# Nanobody mutants against a YjdM C-terminal domain-containing protein

Target sequence: MSEEYVYDEATGEWVPAGEVSAATPASDGMEVRDSVGNLLADGDAVTLIKDLKVKGTSQTLKRGTAIKSIRLTGDPQEIDCRFDGIKGLVLRAEFVKKR

Starting nanobody, numbered sequentially along the chain: QVQLQESGGGLVQAGGSLTLSCAVSGLISSIVMLGWFRQAPGKEREFVAAIFVGNGYTYYTDSVKGRFTISRDNAKNTVFLQMNSLKPEDTAVYYCAAIKRYRIDDVTRREYYDYWGQGTQVTVSS

Predicted structure:
């Protein structure tokens, strides 16, 4: 896996680094809170509070796994991230804790 | 960013077979799973079958297990639904759909699908 993926703000998709669009839309002010009530924002680091099996893969993300950077999806209960070969993963905010 | 185009629908007698196709174009690398839904007159759009792009794992609703087979041609970016032993209750508009994100819960929920085709009519006469 030599190709890196980054979040494209304009499309809301994780894309190879050379395909990033220029546009960056503003957030709408929705509040998303982690398992203990901390506010979450784009770019925050979080850790998992429980084991999570990712559908369609053989991976289970273990309790305590670090997610280095998240994105908000527009749903107050969700975060979007990329982790270890999984190019786009939506988690419930209640399953993470802000670092 | 992704376009889905269904084909292969038509009129068929009960017990017959049809193959539906869905051509996928656009930002194909963003797609995690492809699937089929159907909507009969007066009913909600319901899950039929889906296939994960990465590992080829498949899901089917109970009413079609053993009769329908979902498959994919990676070289042509096309997903197929082989429908055998068709029954009048299979009559519906069939929609191709795609998900761009992995999830940890049930992936048969229509709310999780980001892209949809326009649909192709399948009519099964008795």
């Amino acid at each position: 896996m030599s190709e890196e993926y980054v979040y494209d703000e304009a499309t809301g998709e994780w894309v190879p680094a050379g395909e990033v669009s220029a546009a960056t839309p503003a957030s709408d002010g929705m509040e998303v809170r982690d398992s203990v009530g901390n506010l979450l924002a784009d770019g925050d680091a979080v850790t998992l509070i429980k084991d999570l099996k990712v559908k369609g893969t053989s991976q289970t993300l273990k309790r305590g796994t670090a997610i280095k950077s998240i994105r908000l999806t527009g749903d107050p209960q969700e975060i979007d991230c990329r982790f270890d070969g999984i190019k786009g993963l939506v988690l419930r905010a209640e399953f993470v804790k802000k670092r | 960013q992704v376009q889905l185009q269904e084909s292969g629908g038509g009129l068929v007698q009960a017990g017959g077979s049809l193959t539906l196709s869905c051509a996928v174009s656009g930002l194909i690398s963003s797609i995690v799973m492809l699937g089929w839904f159907r909507q009969a007159p007066g009913k909600e759009r319901e899950f039929v079958a889906a296939i994960f792009v990465g590992n080829g794992y498949t899901y089917y609703t109970d009413s079609v297990k053993g009769r329908f087979t979902i498959s994919r041609d990676n070289a042509k970016n096309t997903v197929f639904l082989q429908m055998n032993s068709l029954k009048p209750e299979d009559t519906a508009v069939y929609y191709c759909a795609a998900i761009k994100r992995y999830r940890i819960d049930d992936v048969t929920r229509r709310e999780y699908y980001d892209y949809w085709g326009q649909g192709t009519q399948v009519t099964v006469s008795s």

All structures and binding effects here were computed rather than measured, so they may be mistaken.

## N55Y

Binder N55, in CDR2, hydrogen-bonded to the backbone of target loop residue G56. The N55Y mutant probably bound far worse than the starting design. No reliable pose emerged, perhaps because a bulky ring could not fit where the small amide had approached the loop.

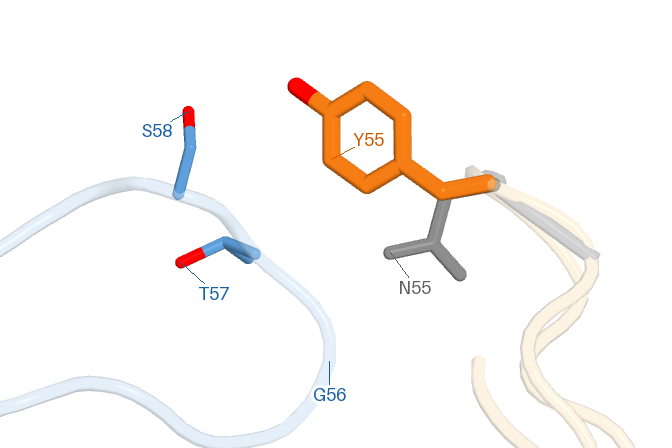
N55Y overlaid on the earlier pose near target G56, T57 and S58, with the old side chain gray, the new one orange and target residues blue. Only one of the repeated predictions is pictured each time, with dashes for its possible hydrogen bonds; some don't hold up in repeat predictions, and the text doesn't count them.

## N55D

This change put a carboxylate in place of the same amide beside target G56. The mutant was expected to bind less avidly than the starting design. D55 only grazed G56, and a backbone hydrogen bond between binder S29 and target K87 also disappeared. Aspartate resembles asparagine in shape but normally cannot donate a hydrogen bond, a plausible reason for the loss.

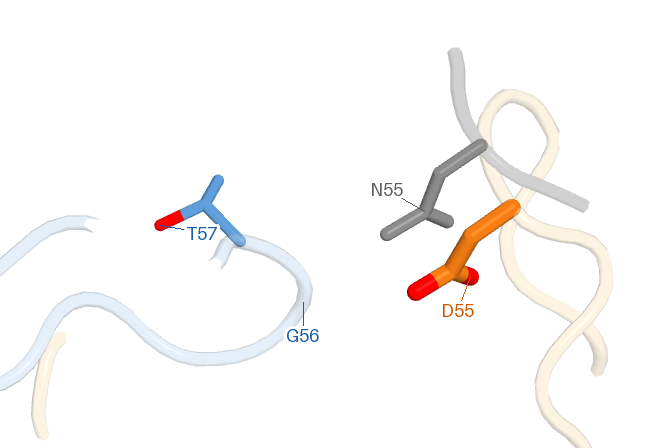
N55D with target G56 and T57.

## F52L

Binder F52, also in CDR2, rested against target K55 and G56. After F52L, predicted affinity was much lower, and the complex could not be placed with confidence. A flat ring may cover this glycine-containing stretch better than a smaller, branched side chain.

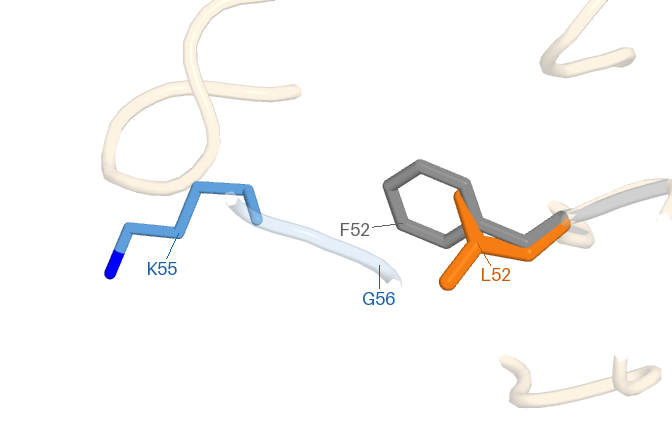
F52L overlaid on the earlier pose near target K55 and G56.

## V32L

Binder V32, in CDR1, had no lasting contact with the target. Following V32L, modelled binding was sharply reduced, with no dependable pose. The contacts offered no explanation, though a longer side chain might have disturbed the binder's own loops.

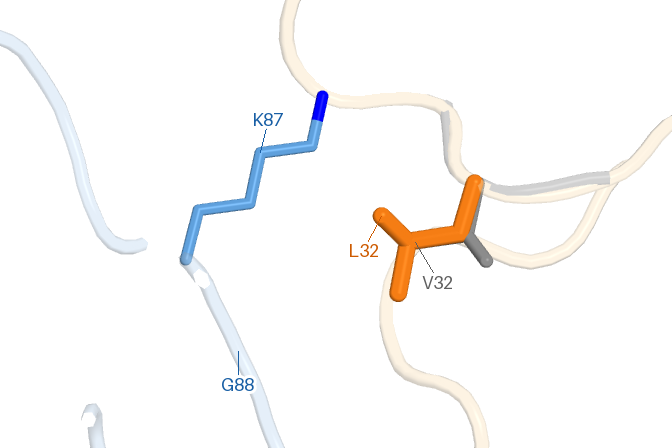
V32L overlaid on the earlier pose near target K87 and G88.

## R101S

Binder R101, in CDR3, formed a salt bridge with target D80, lay against D80, G88 and V90, and hydrogen-bonded to the G12 backbone. The R101S mutant was predicted to bind far worse, and its placement was uncertain. Serine presumably lacked both the reach and the charge this site favored.

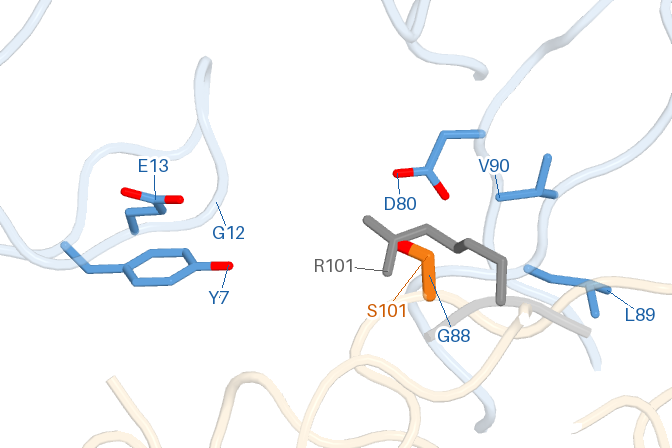
R101S with target residues including G12, D80, G88 and V90.

## I104T

Binder I104, in CDR3, nestled against hydrophobic target residues L52, V54, L91 and F95. The I104T mutant was expected to bind more avidly than the starting design and became the current lead.

T104 kept L52 and V54, gave up L91 and F95, and added K53. Elsewhere, the bond from binder S29 to target K87 was lost, and binder R109 came close to the like-charged target R92. Those shifts did not obviously explain a gain, but the smaller, more polar threonine may have let CDR3 settle better against the target loop.

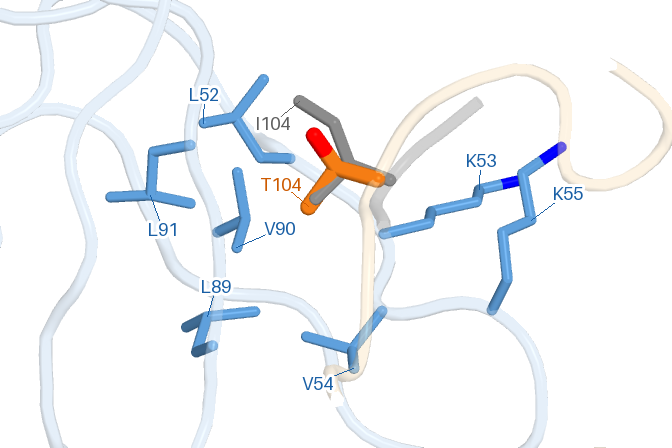
I104T with target residues including L52, K53, V54 and L91.

## I31V

Binder I31, in CDR1, made no steady target contact. After I31V, computed affinity was about the same as the current lead's. Valine also stayed clear of the target, so the missing methyl group apparently mattered little, and the change was not kept.

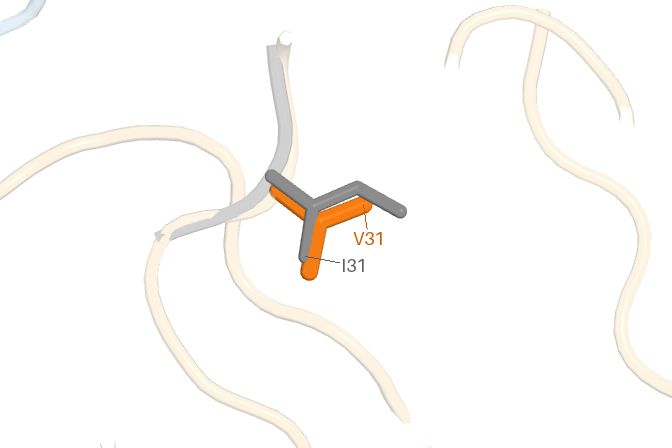
I31V, with no target residue near enough to draw.

## R101K

Binder R101 still paired with target D80 and contacted G12, G88 and V90. Following R101K, predicted binding was essentially unaltered, and the current lead kept its arginine. Lysine reproduced the salt bridge, hydrogen bond and packing, and also leaned on G12. A long, positive side chain seemed sufficient here.

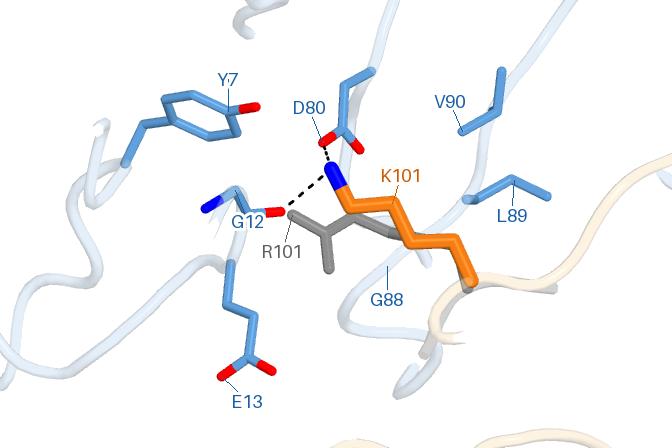
R101K with target residues including G12, D80, G88 and V90.

## D105G

Binder D105, in CDR3, only brushed target K55 and R92. The D105G mutant probably bound far worse than the current lead. G105 retained just a light touch on K55, while binder N55 stopped packing against target G56 and binder R109 was no longer near target R92. Glycine may have loosened CDR3, or removed a helpful negative charge among these basic residues.

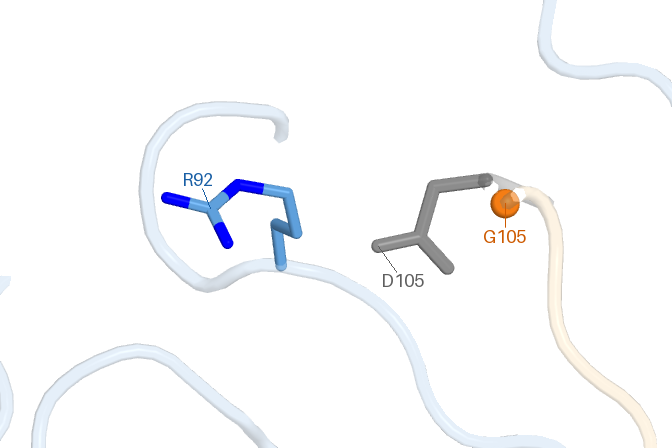
D105G with target R92.

## F52M/N55S

Binder F52 covered target K55 and G56, while binder N55 touched G56 and hydrogen-bonded to its backbone. The double mutant was expected to bind less avidly than the current lead. M52 reached only G56, and S55 kept the hydrogen bond without the packing. Binder Y59 gained a bond to the G56 backbone. Thinner coverage of the loop may have outweighed that gain, but neither change could be blamed individually.

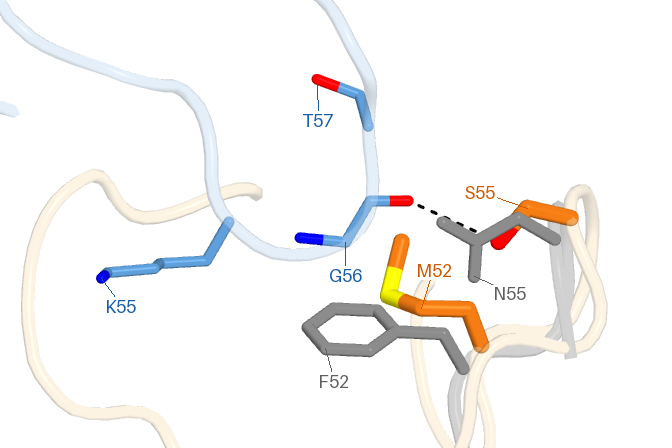
F52M/N55S with target K55, G56 and T57.

## M33A

Binder M33, in CDR1, had no persistent contact with the target. After M33A, predicted affinity was roughly unchanged, so the current lead stood. Alanine made no steady contact either, suggesting that the interface did not depend on this side chain.

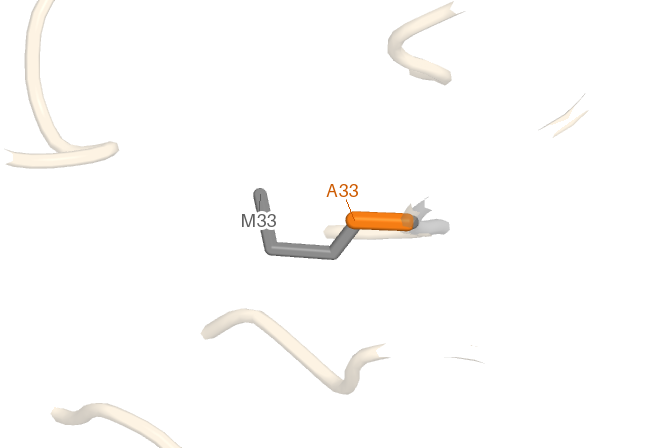
M33A, with no target residue within drawing range.

## K100V

Binder K100, in CDR3, formed a salt bridge with target E13. Following K100V, modelled binding was about the same, and the change was not adopted. V100 had no lasting target contact. The bridge seemed dispensable, as charge pairs exposed to water often are.

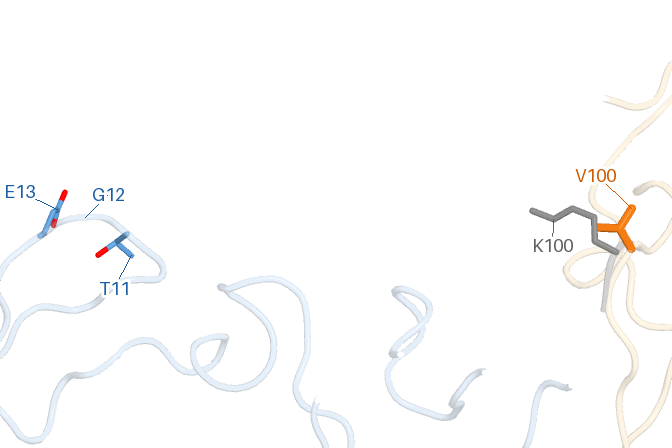
K100V with target T11, G12 and E13.

## Y57D

Binder Y57, in CDR2, did not engage the target steadily. The Y57D mutant was predicted to bind better and took over as the current lead. D57 just grazed target G56, and binder R101 no longer lay against target D80. A negative charge might have suited the lysine-rich target loop, but the contacts alone did not account for the improvement.

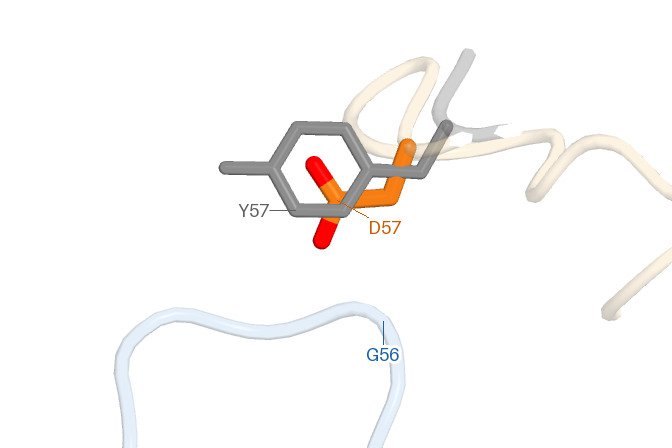
Y57D with target G56.

## F52V/R101D

Binder F52 sat on target K55 and G56, and binder R101 now rested on target G88 and V90. This mutant was expected to bind far less avidly than the current lead and had no credible pose. Valine offered less surface than the ring, and aspartate could have been repelled by target D80. Either or both might have been responsible, since each position had already proved sensitive in the predictions.

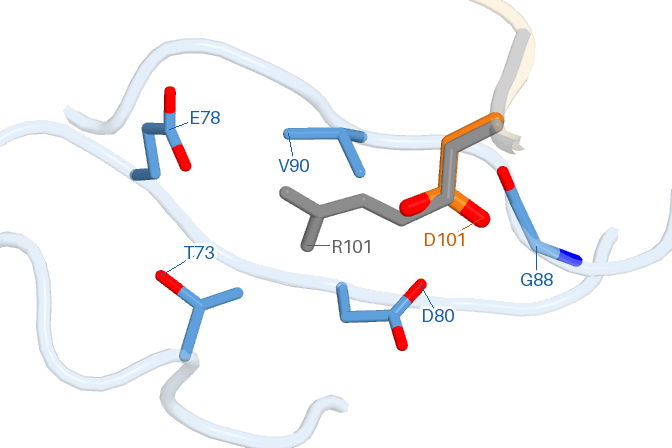
R101D from the double mutant, with target residues including E78, D80, G88 and V90.

## R103E

Binder R103, in CDR3, formed a salt bridge with target E78, lay against V90 and shared a main-chain hydrogen bond with K55. After R103E, computed affinity was much lower, and no trustworthy pose was found. Reversing the charge likely turned attraction to E78 into repulsion.

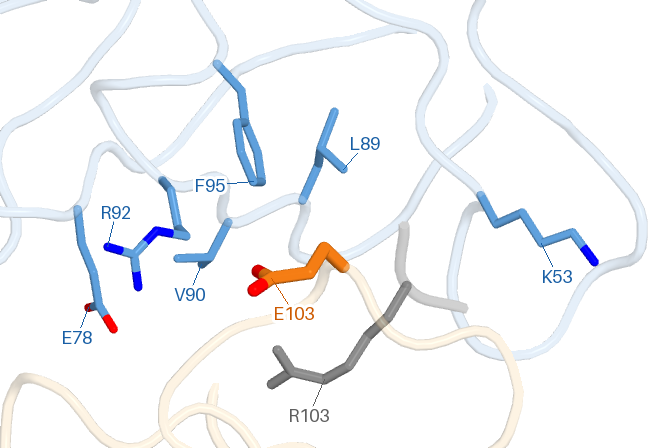
R103E with target residues including E78, V90 and R92.

## I99A/R101K

In CDR3, binder I99 had no steady target contact, while R101 touched target G88 and V90. Following I99A/R101K, predicted binding was enhanced, and both changes entered the current lead.

K101 kept that packing and restored the salt bridge to target D80. A99 stayed off the target, and binder Y102 lost contact with target L89. The bridge may have helped, or alanine may have eased the loop's shape. R101K alone had been neutral in an earlier background and I99A was never tried alone, so the credit could not be divided.

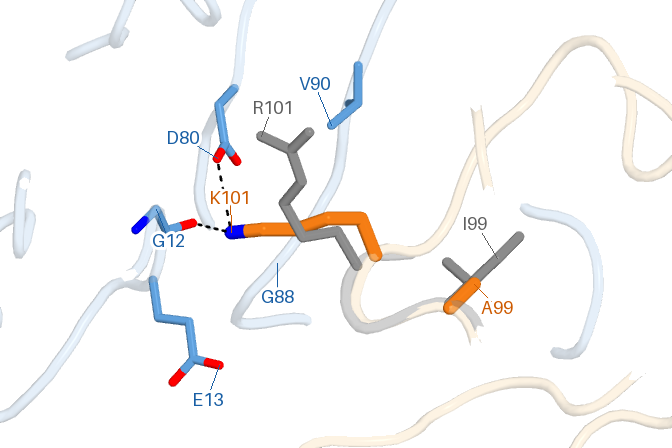
I99A/R101K with target G12, E13, D80, G88 and V90, the old binder overlaid on the new pose.

## T104I

Binder T104 lay against target L52, K53 and V54, and this change restored the original isoleucine. The T104I mutant probably bound far worse than the current lead. I104 traded K53 for L91, while binder D105 came off target R92 and binder V107 came off target K55. The larger side chain may have reached the hydrophobic patch at the cost of displacing its CDR3 neighbors.

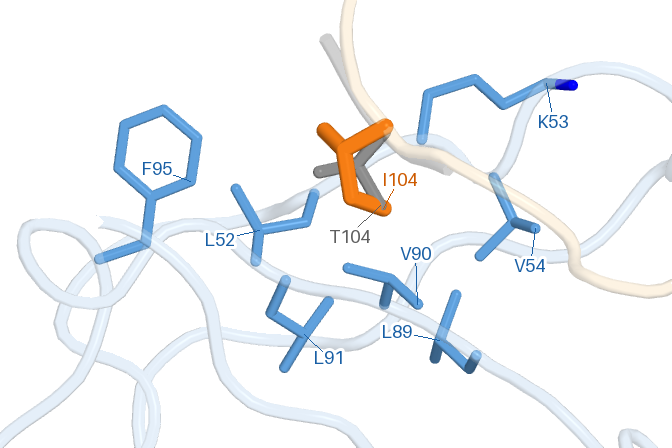
T104I with target residues including L52, K53, V54 and L91.

## S30A

Binder S30, in CDR1, had no stable target contact. The S30A mutant was expected to bind about as avidly as the current lead and was not carried forward. Alanine made no lasting contact either, so the hydroxyl appeared to contribute little.

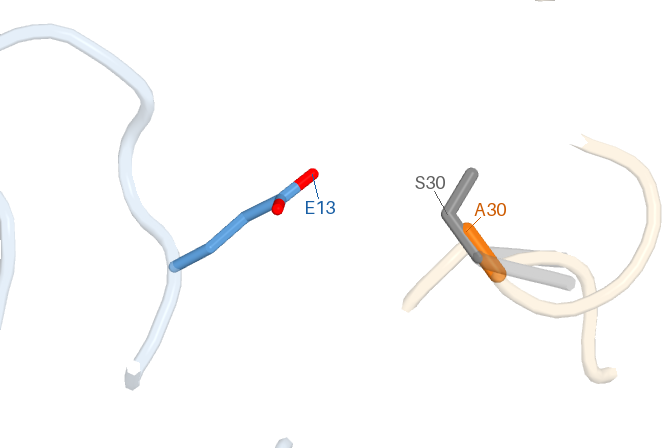
S30A with target E13.

## What the target favored

The best design carried Y57D/I99A/R101K/I104T. It was predicted to bind far better than the start, with a confidently modelled interface.

Final sequence: QVQLQESGGGLVQAGGSLTLSCAVSGLISSIVMLGWFRQAPGKEREFVAAIFVGNGDTYYTDSVKGRFTISRDNAKNTVFLQMNSLKPEDTAVYYCAAAKKYRTDDVTRREYYDYWGQGTQVTVSS

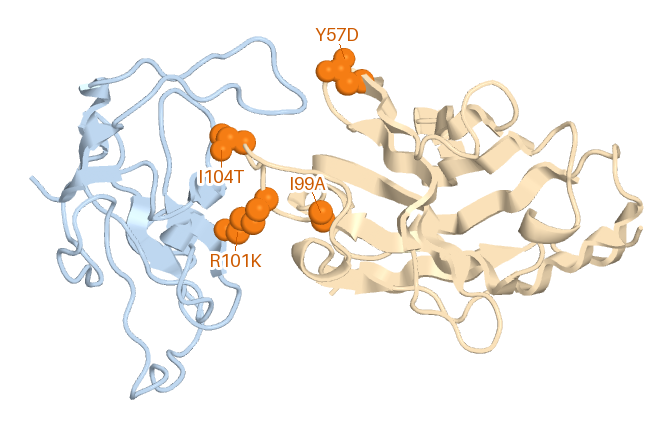
The final complex, with the target pale blue, the binder pale orange and side chains that differ from the start as orange spheres.

Binder CDR3 carried most of the interface. Y102, never varied, made main-chain hydrogen bonds with target G88 and V90 and packed against V54, T57 and I86. On either side of it, the predictions favored long, positive side chains: lysine or arginine at 101 for target D80, and arginine at 103 for target E78. They preferred threonine to isoleucine at binder 104, beside target L52 to V54, and aspartate at 105, near target R92.

In binder CDR2, the predictions favored an aromatic ring at 52 over target K55 and G56, asparagine at 55 to bond with the G56 backbone, and aspartate over tyrosine at 57. Binder positions 30, 31, 33 and 100 tolerated the changes tried.

The predictions argued against shortening binder 101, reversing the charge at 103, placing glycine at 105, removing the ring at 52, replacing N55 with tyrosine or aspartate, and enlarging V32 to leucine, even though that valine made no steady contact with the target.